Target, the Protein Smg homolog from Conchiformibius steedae (possibly one domain of it): MIDVMAFLIKHFHSIQVCPSGDDLGSVLENAGFSDREIGTMILFVQLLNDMPMMADFHAPQQALRIYCRDETETLPAAVRAMLHTWQQDGTLLPAQREFVIHALMHLPYDEITVETAKMLVVLALWAAQSEDGVAAADSEALLYGNGMMH
Starting binder, a nanobody: QVKLEESGGGSVQAGGSLRLSCAASGHISSLSLMGWFRQVPGKEREGVARISTSDGRTWYADSVRDRFTISQDNAKNTVYLQMNSLKLEDTAIYYCTLSRGVYPRWPAIPIVWGQGTQVTVSS

The two are predicted to dock like this:
């Protein structure tokens, strides 16, 4: 999953210009990713698009996250510690933390690592980027490469 | 805790028809896909057909398109695979599956698997 997320962030500067559904699936398929990687990446993009505005998590940044038994059995202590540290230093908002936890809980055991968690944080930050400027969106549509201009 | 119960497998002559069914016990989340994979002995499992439980969109492998039809009932916990014009190459173990996913072409991991049901097509 790390390679699929890295590909997405590299090729699309914001979630607003990321292709929807079938178009995203075709881009990832042409890049050589497996059907399972594609399906999981599309699911993560949908979850990020459906994530509530940060104002819905008006709670303090400093609130301790309590993990349930399934989460403590699934998420390594190093992953939980990293998420706590980044929340405390302001890098990660509570809503973004919940996305990362939810996404990790969907992954196979051998992919639930600190490195995967870091990439999911980068993905959440990428999705939260504000792309002010209607002109940028118009320029993006005109400047799409061969794979996007079909 | 979702369990998948498959039925409808068996033996049929080429050109015949079979109907598979799969019932999911338990709660089905939003953005869920149900469907079938199949496995010929000695080969990898391949996708056959899937349906989105929320909006009814479907996907079919090219090898079964126009011969197989996937559908769901009003309860949305049971799916059916109508297999028509069966060929010798359709002989396989058919596994009911449940996964998360936005589009039925690309199921998200993990995939929940049924026990499998044998379909045998003879000349």
């Amino acid at each position: 999953m790390i390679d699929v997320m890295a590909f997405l962030i590299k090729h699309f500067h914001s979630i607003q210009v990321c292709p929807s559904g079938d178009d995203l699936g075709s881009v990832l398929e042409n890049a050589g990713f497996s059907d399972r990687e594609i399906g999981t990446m599309i699911l993560f993009v949908q979850l990020l698009n459906d994530m509530p505005m940060m104002a819905d998590f008006h709670a303090p940044q400093q609130a301790l996250r309590i993990y349930c038994r399934d989460e403590t059995e699934t998420l390594p202590a190093a992953v939980r510690a990293m998420l706590h540290t980044w929340q405390q230093d302001g890098t990660l908002l509570p809503a973004q933390r919940e996305f990362v936890i939810h996404a990790l809980m969907h992954l196979p055991y051998d992919e639930i690592t600190v490195e995967t968690a870091k990439m999911l944080v980068v993905l959440a930050l990428w999705a939260a980027q504000s792309e002010d400027g209607v002109a940028a969106a118009d320029s993006e549509a005109l400047l799409y490469g061969n794979g996007m201009m079909h | 805790q979702v369990k998948l119960e498959e039925s409808g497998g068996g033996s049929v002559q080429a050109g015949g028809s079979l109907r598979l069914s799969c019932a999911a016990s338990g709660h089905i989340s939003s953005l869920s896909l149900m469907g079938w994979f199949r496995q010929v002995p000695g080969k990898e499992r391949e996708g056959v057909a899937r349906i989105s439980t929320s909006d009814g969109r479907t996907w079919y492998a090219d090898s079964v398109r126009d011969r197989f039809t996937i559908s769901q009932d009003n309860a949305k916990n049971t799916v059916y695979l109508q297999m028509n014009s069966l060929k010798l190459e359709d002989t396989a173990i058919y596994y009911c599956t449940l996964s998360r996913g936005v589009y039925p072409r690309w199921p998200a991991i993990p995939i929940v698997w049924g026990q499998g049901t044998q379909v045998t097509v003879s000349s």
Residues are numbered sequentially along each chain, and both the structures and the verdicts on whether an edit strengthens, weakens or preserves binding are computed, not measured.

The first mutant carries V102I + I111E, both in the binder's CDR3 loop. In the starting design, V102 rests against the target's helix residues I42 and Q46, while I111 has no lasting target contact. The mutant scores far below the start, which stays the running best. Neither new side chain gets a reliable modelled position, so the contacts can't explain the drop. I111E puts a charge where there was a greasy side chain, but the pair doesn't show which edit is at fault.

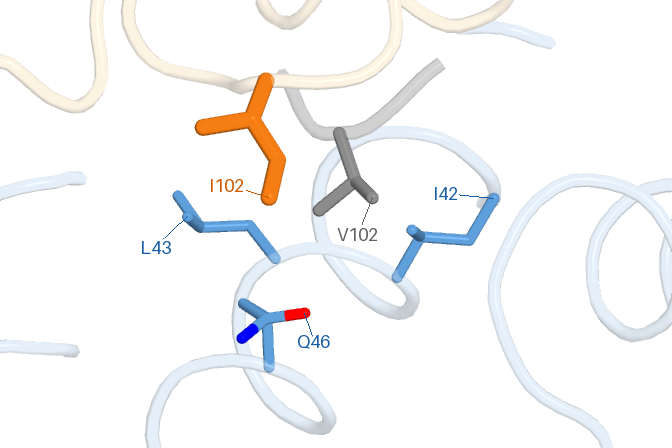
Close-up of V102I, with the old side chain in gray, the new one in orange and target residues I42, L43 and Q46 in blue. The close-ups each come from a single predicted structure, whose polar contacts are dashed; the text follows the consensus of the predictions, so the two can differ.

The next mutant also starts from the original design and carries V102I + P110T. V102 touches target I42 and Q46, as before, and P110, late in CDR3, lies against target H106. Computed binding goes up, and this mutant becomes the running best. I102 now reaches L43 as well as I42 and Q46, probably because isoleucine is slightly larger than valine and just as greasy. T110 has no lasting contact, and a few neighboring contacts disappear, including those of R100 and A108 with L43. The gain belongs to the pair.

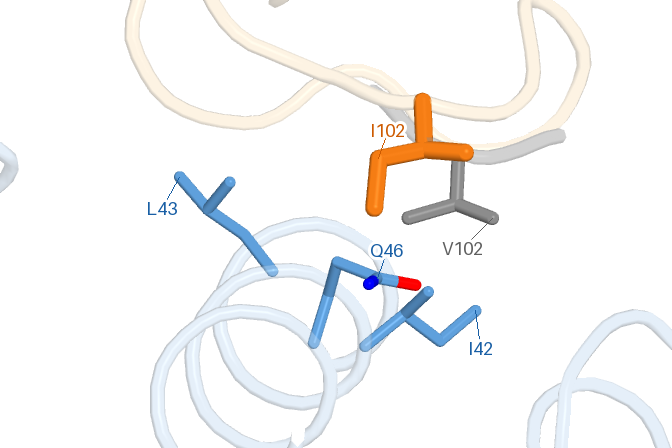
Close-up of V102I beside target residues I42, L43 and Q46.

R100V + I102N comes next. Binder R100 lies against target H106, and I102 sits on I42, L43 and Q46. The mutant is predicted to bind far more weakly, so the running best stands. V100 touches both L43 and H106, but N102 keeps only a hydrogen bond to Q46, and L31 in CDR1 loses its contact with L43. A likely reason is that polar asparagine is a poor replacement for a greasy side chain against I42 and L43, though the loss of arginine at 100 may also matter.

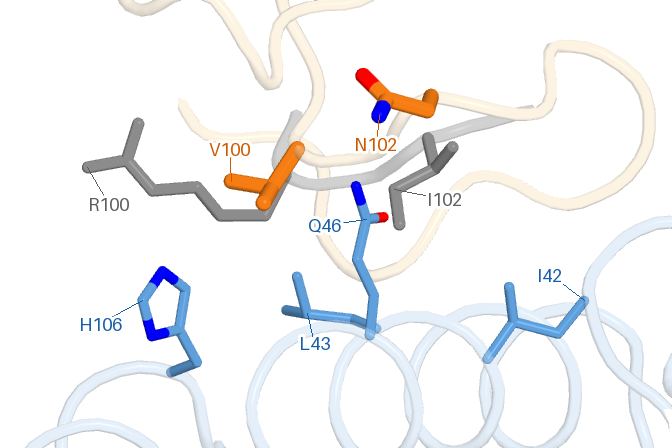
Close-up of R100V and I102N with target residues I42, L43, Q46 and H106.

I102L + W106Y changes two CDR3 contact residues. I102 covers I42, L43 and Q46, and W106 is in a broad contact with D22, G25, D35, I38 and I42 on the target's helices. The mutant scores far below the running best and is dropped. L102 holds only Q46. Y106 gains a hydrogen bond to E29 but no longer touches D22. Tyrosine's smaller ring may cover less surface than tryptophan's, though the leucine could be equally to blame.

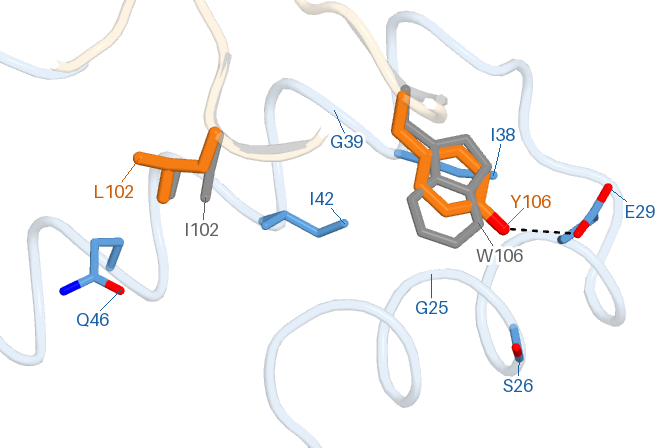
Close-up of I102L and W106Y with target residues G25, S26, E29, I38, G39, I42 and Q46.

L31I + A108T pairs a CDR1 edit with a CDR3 edit. L31 touches target L43, and A108 touches T40. The pair is expected to hurt binding badly, and the running best is unchanged. Yet I31 still meets L43, and T108 touches G39 in addition to T40. The one listed loss is I109's contact with the loop residue P108. These contacts hardly account for so large a fall.

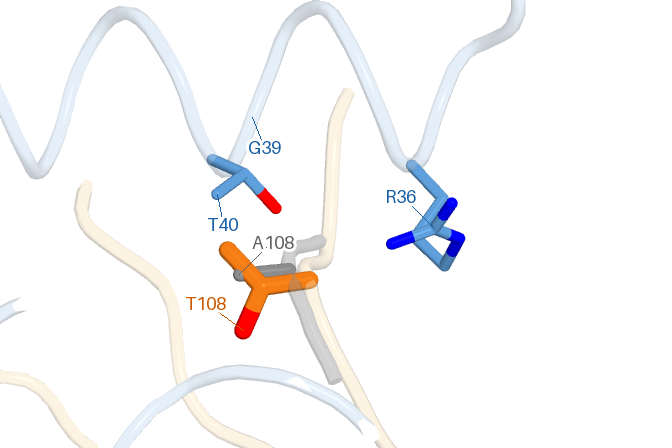
Close-up of A108T with target residues R36, G39 and T40.

P107S is a single edit in CDR3. P107 makes only slight contact with target D35, R36 and G39. Computed binding goes down sharply, and the edit is not kept. The model finds no dependable placement for S107. Proline is more rigid than serine, so P107 may matter more for holding the loop's shape than for what it touches.

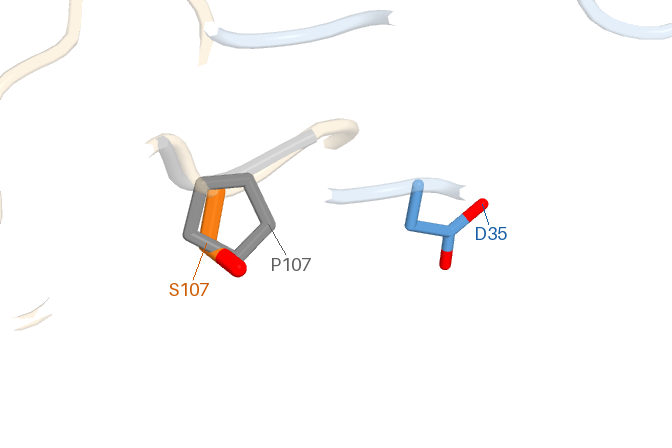
Close-up of P107S with target residue D35.

L31K + R105Y alters one residue in each of two loops. L31 meets target L43, while R105 forms a salt bridge with E29. The mutant scores far below the running best, which carries on unchanged. Neither K31 nor Y105 is placed with confidence. Charged lysine suits a leucine neighbor poorly, and tyrosine can't replace arginine's positive charge beside E29, so either edit could plausibly do harm.

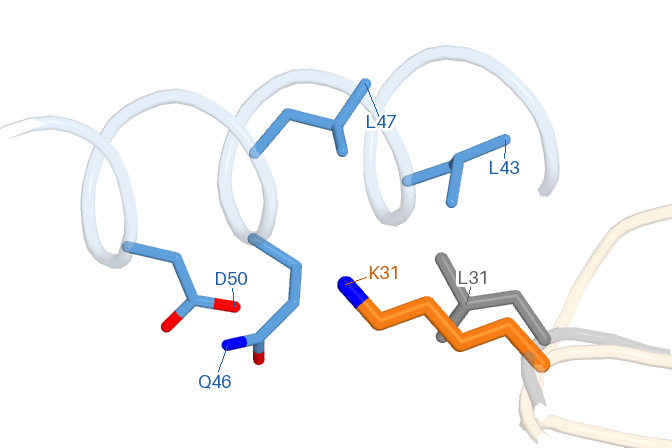
Close-up of L31K, laid onto the earlier design's pose, with target residues L43, Q46, L47 and D50.

Y103P + P107A is another CDR3 pair. Y103 lies against target G21 and I42, and P107 grazes D35, R36 and G39. The mutant is predicted to bind much more weakly, and the running best holds. The modelled pose shifts: P103 keeps G21 but not I42, and A107 still grazes D35 and R36. Elsewhere, L31 loses L43, W106 loses D22 and A108 loses T40. Proline lacks tyrosine's large aromatic ring, which may cost contact at 103, but the two edits can't be separated.

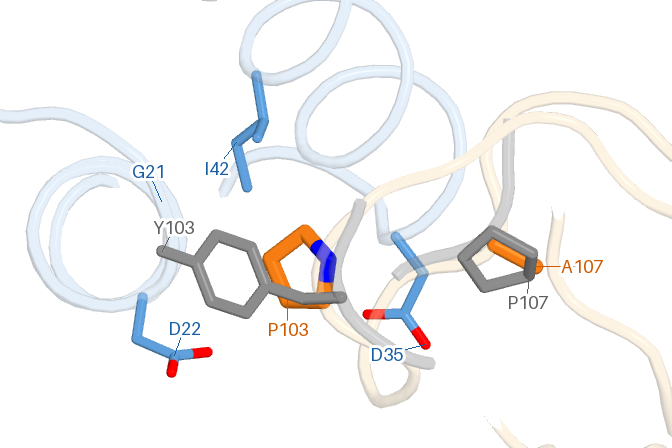
Close-up of Y103P and P107A with target residues G21, D22, D35 and I42.

L31M is a single edit in CDR1, where L31 touches target L43. It scores above the running best and replaces it. M31 keeps L43 and adds L47, a second leucine on the target's helical surface. Methionine's longer, flexible and still greasy side chain probably allows the extra reach. Since nothing else changes, the predicted gain belongs to this edit.

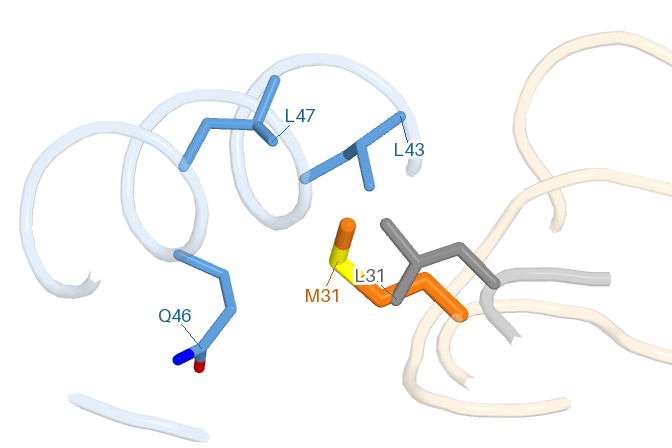
Close-up of L31M with target residues L43, Q46 and L47.

With M31 in place, R100Q + W106Y is tried. R100 both touches and hydrogen-bonds to target H106, and W106 spans D22, G25, D35, I38 and I42. Computed binding falls a long way, and M31's design remains the running best. Q100 still touches H106 but loses the hydrogen bond. Y106 keeps G25, I38 and I42 and gains a hydrogen bond to E29, while D22 and D35 drop away. As in the earlier W106Y mutant, the new polar contact comes with a smaller aromatic surface, and here too a second edit clouds the cause.

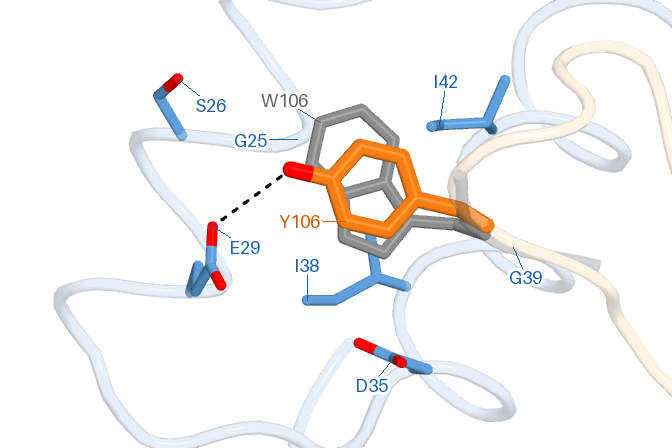
Close-up of W106Y with target residues G25, S26, E29, D35, I38, G39 and I42.

Y103R + I111E follows. Y103 touches target G21 and I42, and I111 makes no lasting contact. The mutant is predicted to bind more tightly and becomes the running best. R103 keeps G21 and I42 and adds a salt bridge to D22, a sensible match of opposite charges. E111 still touches nothing steadily, so its share in the gain is unknown.

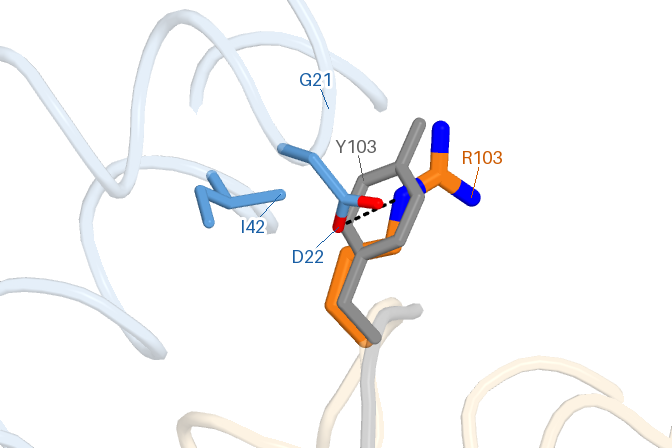
Close-up of Y103R with target residues G21, D22 and I42.

G101E is a single edit in CDR3, at a glycine that only brushes target L43. Computed binding drops far below the running best, and glycine stays. E101 gets no trustworthy position. A bulky, charged side chain near a greasy leucine is a plausible cause of trouble.

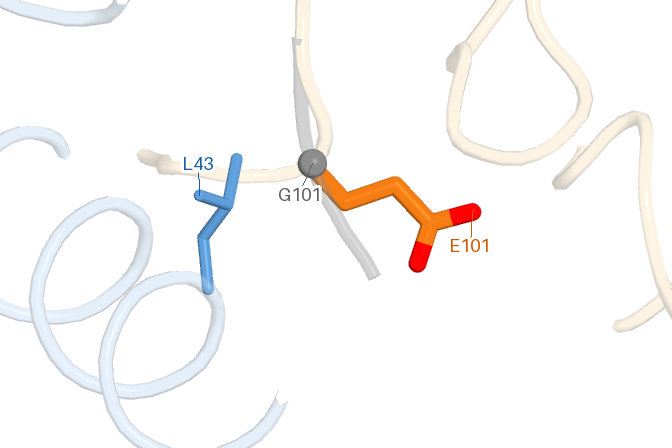
Close-up of G101E, laid onto the earlier design's pose, with target residue L43.

M31L + R103Y returns two positions to their starting residues while keeping E111. M31 touches target L43 and L47; R103 touches G21 and I42 and is paired with D22. The mutant scores below the running best, a plain loss though not a collapse, so M31 and R103 stay. L31 loses L47. Y103 still touches G21, D22 and I42 but has no salt bridge, while R105 gains one with D35. Losing both the longer greasy side chain and the positive charge fits the drop, with the shares unresolved.

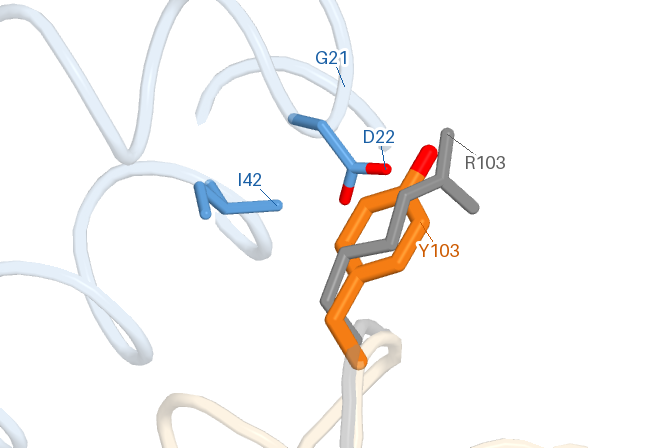
Close-up of R103Y with target residues G21, D22 and I42.

G101P + R105K changes the glycine near target L43 and the arginine in a salt bridge with E29. This pair is expected to hurt binding severely, and the running best is retained. Neither P101 nor K105 can be placed reliably. Lysine keeps the positive charge, so charge alone doesn't explain the result; rigid proline in place of flexible glycine may disturb the loop.

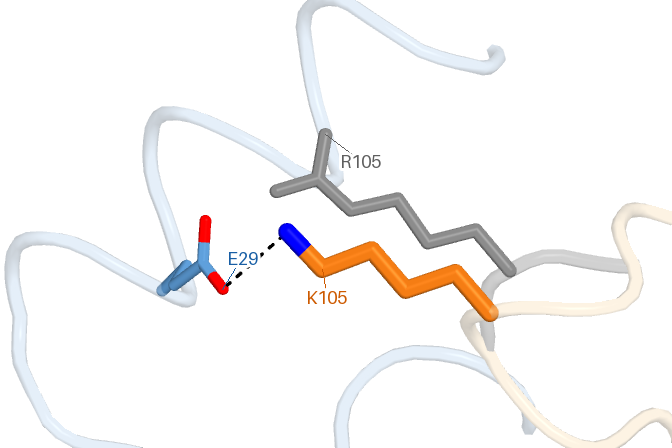
Close-up of R105K with target residue E29.

I102T tests position 102 alone, where I102 meets target I42, L43 and Q46. The mutant scores far below the running best, and isoleucine remains. T102 has no reliable placement. Threonine is smaller and more polar, which probably suits this mostly greasy patch less well.

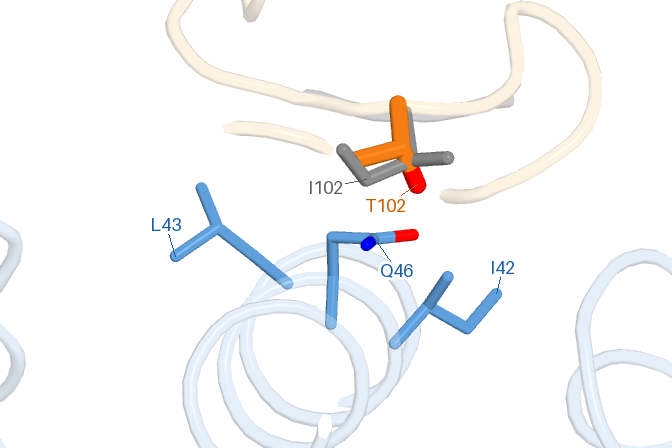
Close-up of I102T, laid onto the earlier design's pose, with target residues I42, L43 and Q46.

I102L + R105W again alters position 102, this time along with R105, the partner of target E29. Computed binding goes down by a wide margin, leaving the running best in place. The model is unsure of both L102 and W105. Tryptophan can't supply the positive charge that pairs with E29, but the leucine may contribute too.

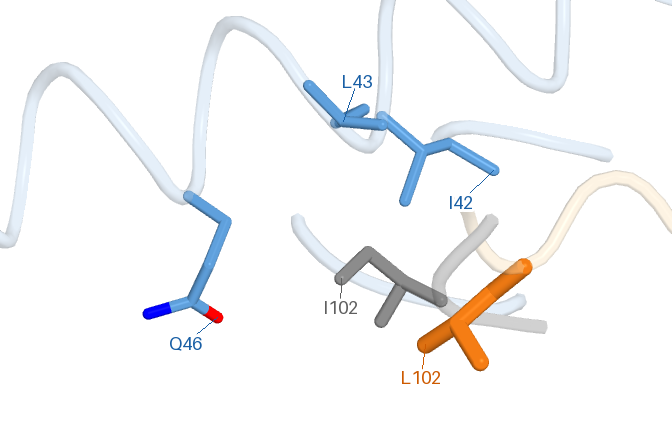
Close-up of I102L, laid onto the earlier design's pose, with target residues I42, L43 and Q46.

R103D is a single edit that reverses the charge facing target D22; R103 also touches G21 and I42. The mutant is predicted to bind far more weakly, and arginine is kept. D103 now sits close to D22, where two negative charges should repel. Binder R57 forms a salt bridge with D22, but W106 loses its contact there, and the new pairing evidently doesn't make up for the damage.

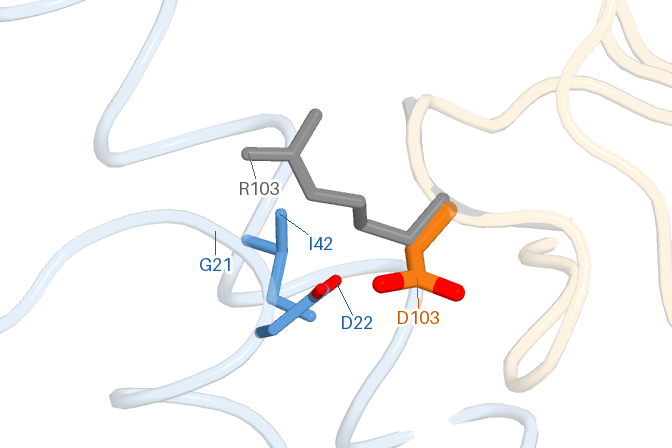
Close-up of R103D with target residues G21, D22 and I42.

I109G strips the side chain from a CDR3 residue that rests against the target's loop residue P108. Computed binding falls steeply, and the running best survives. G109 has no dependable position. Glycine offers no greasy side chain for P108 and makes the loop more flexible; either could contribute.

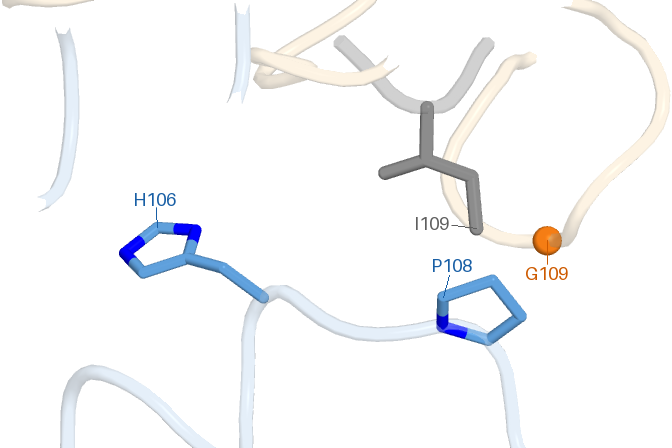
Close-up of I109G, laid onto the earlier design's pose, with target residues H106 and P108.

The overall best is therefore the Y103R + I111E mutant, which also carries V102I, P110T and L31M. It is predicted to bind far more tightly than the starting design.
Final binder: QVKLEESGGGSVQAGGSLRLSCAASGHISSMSLMGWFRQVPGKEREGVARISTSDGRTWYADSVRDRFTISQDNAKNTVYLQMNSLKLEDTAIYYCTLSRGIRPRWPAITEVWGQGTQVTVSS

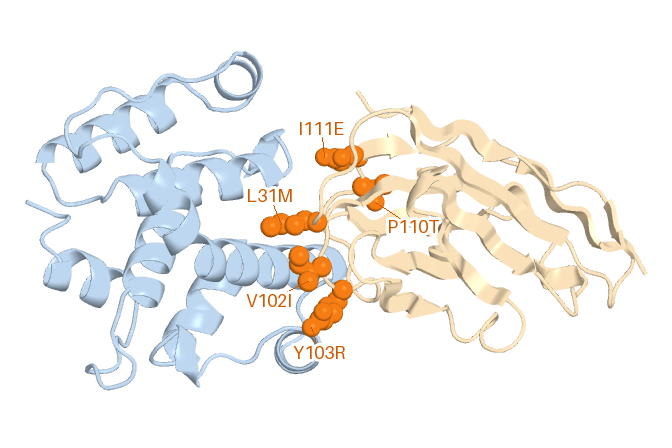
The whole final complex, with the target in pale blue, the binder in pale orange and the side chains that differ from the start as orange spheres.

The predictions favor a binder that sets greasy side chains on the target's I42, L43 and L47 and positive ones beside its acidic residues. At 31, methionine is the clearest gain, while isoleucine and lysine appear only in losing pairs. At 102, isoleucine looks best: threonine alone fails badly, and asparagine and leucine fail in company. Position 103 wants arginine facing D22, and aspartate there is a clear mistake by computation. R105, paired with E29, is worth keeping, though its replacements were never tested alone.

W106 is best left as the broad aromatic contact; tyrosine loses twice, each time with a partner. I109 should stay greasy against P108, and R100 is a sensible partner for H106, though its edits were also paired. G101 and P107 touch little, yet G101E and P107S each cost a great deal alone, so light contact doesn't mean freedom to change. T110 and E111 are carried without lasting contacts, and their own effects remain unknown; E111 appears in both a losing and a winning pair.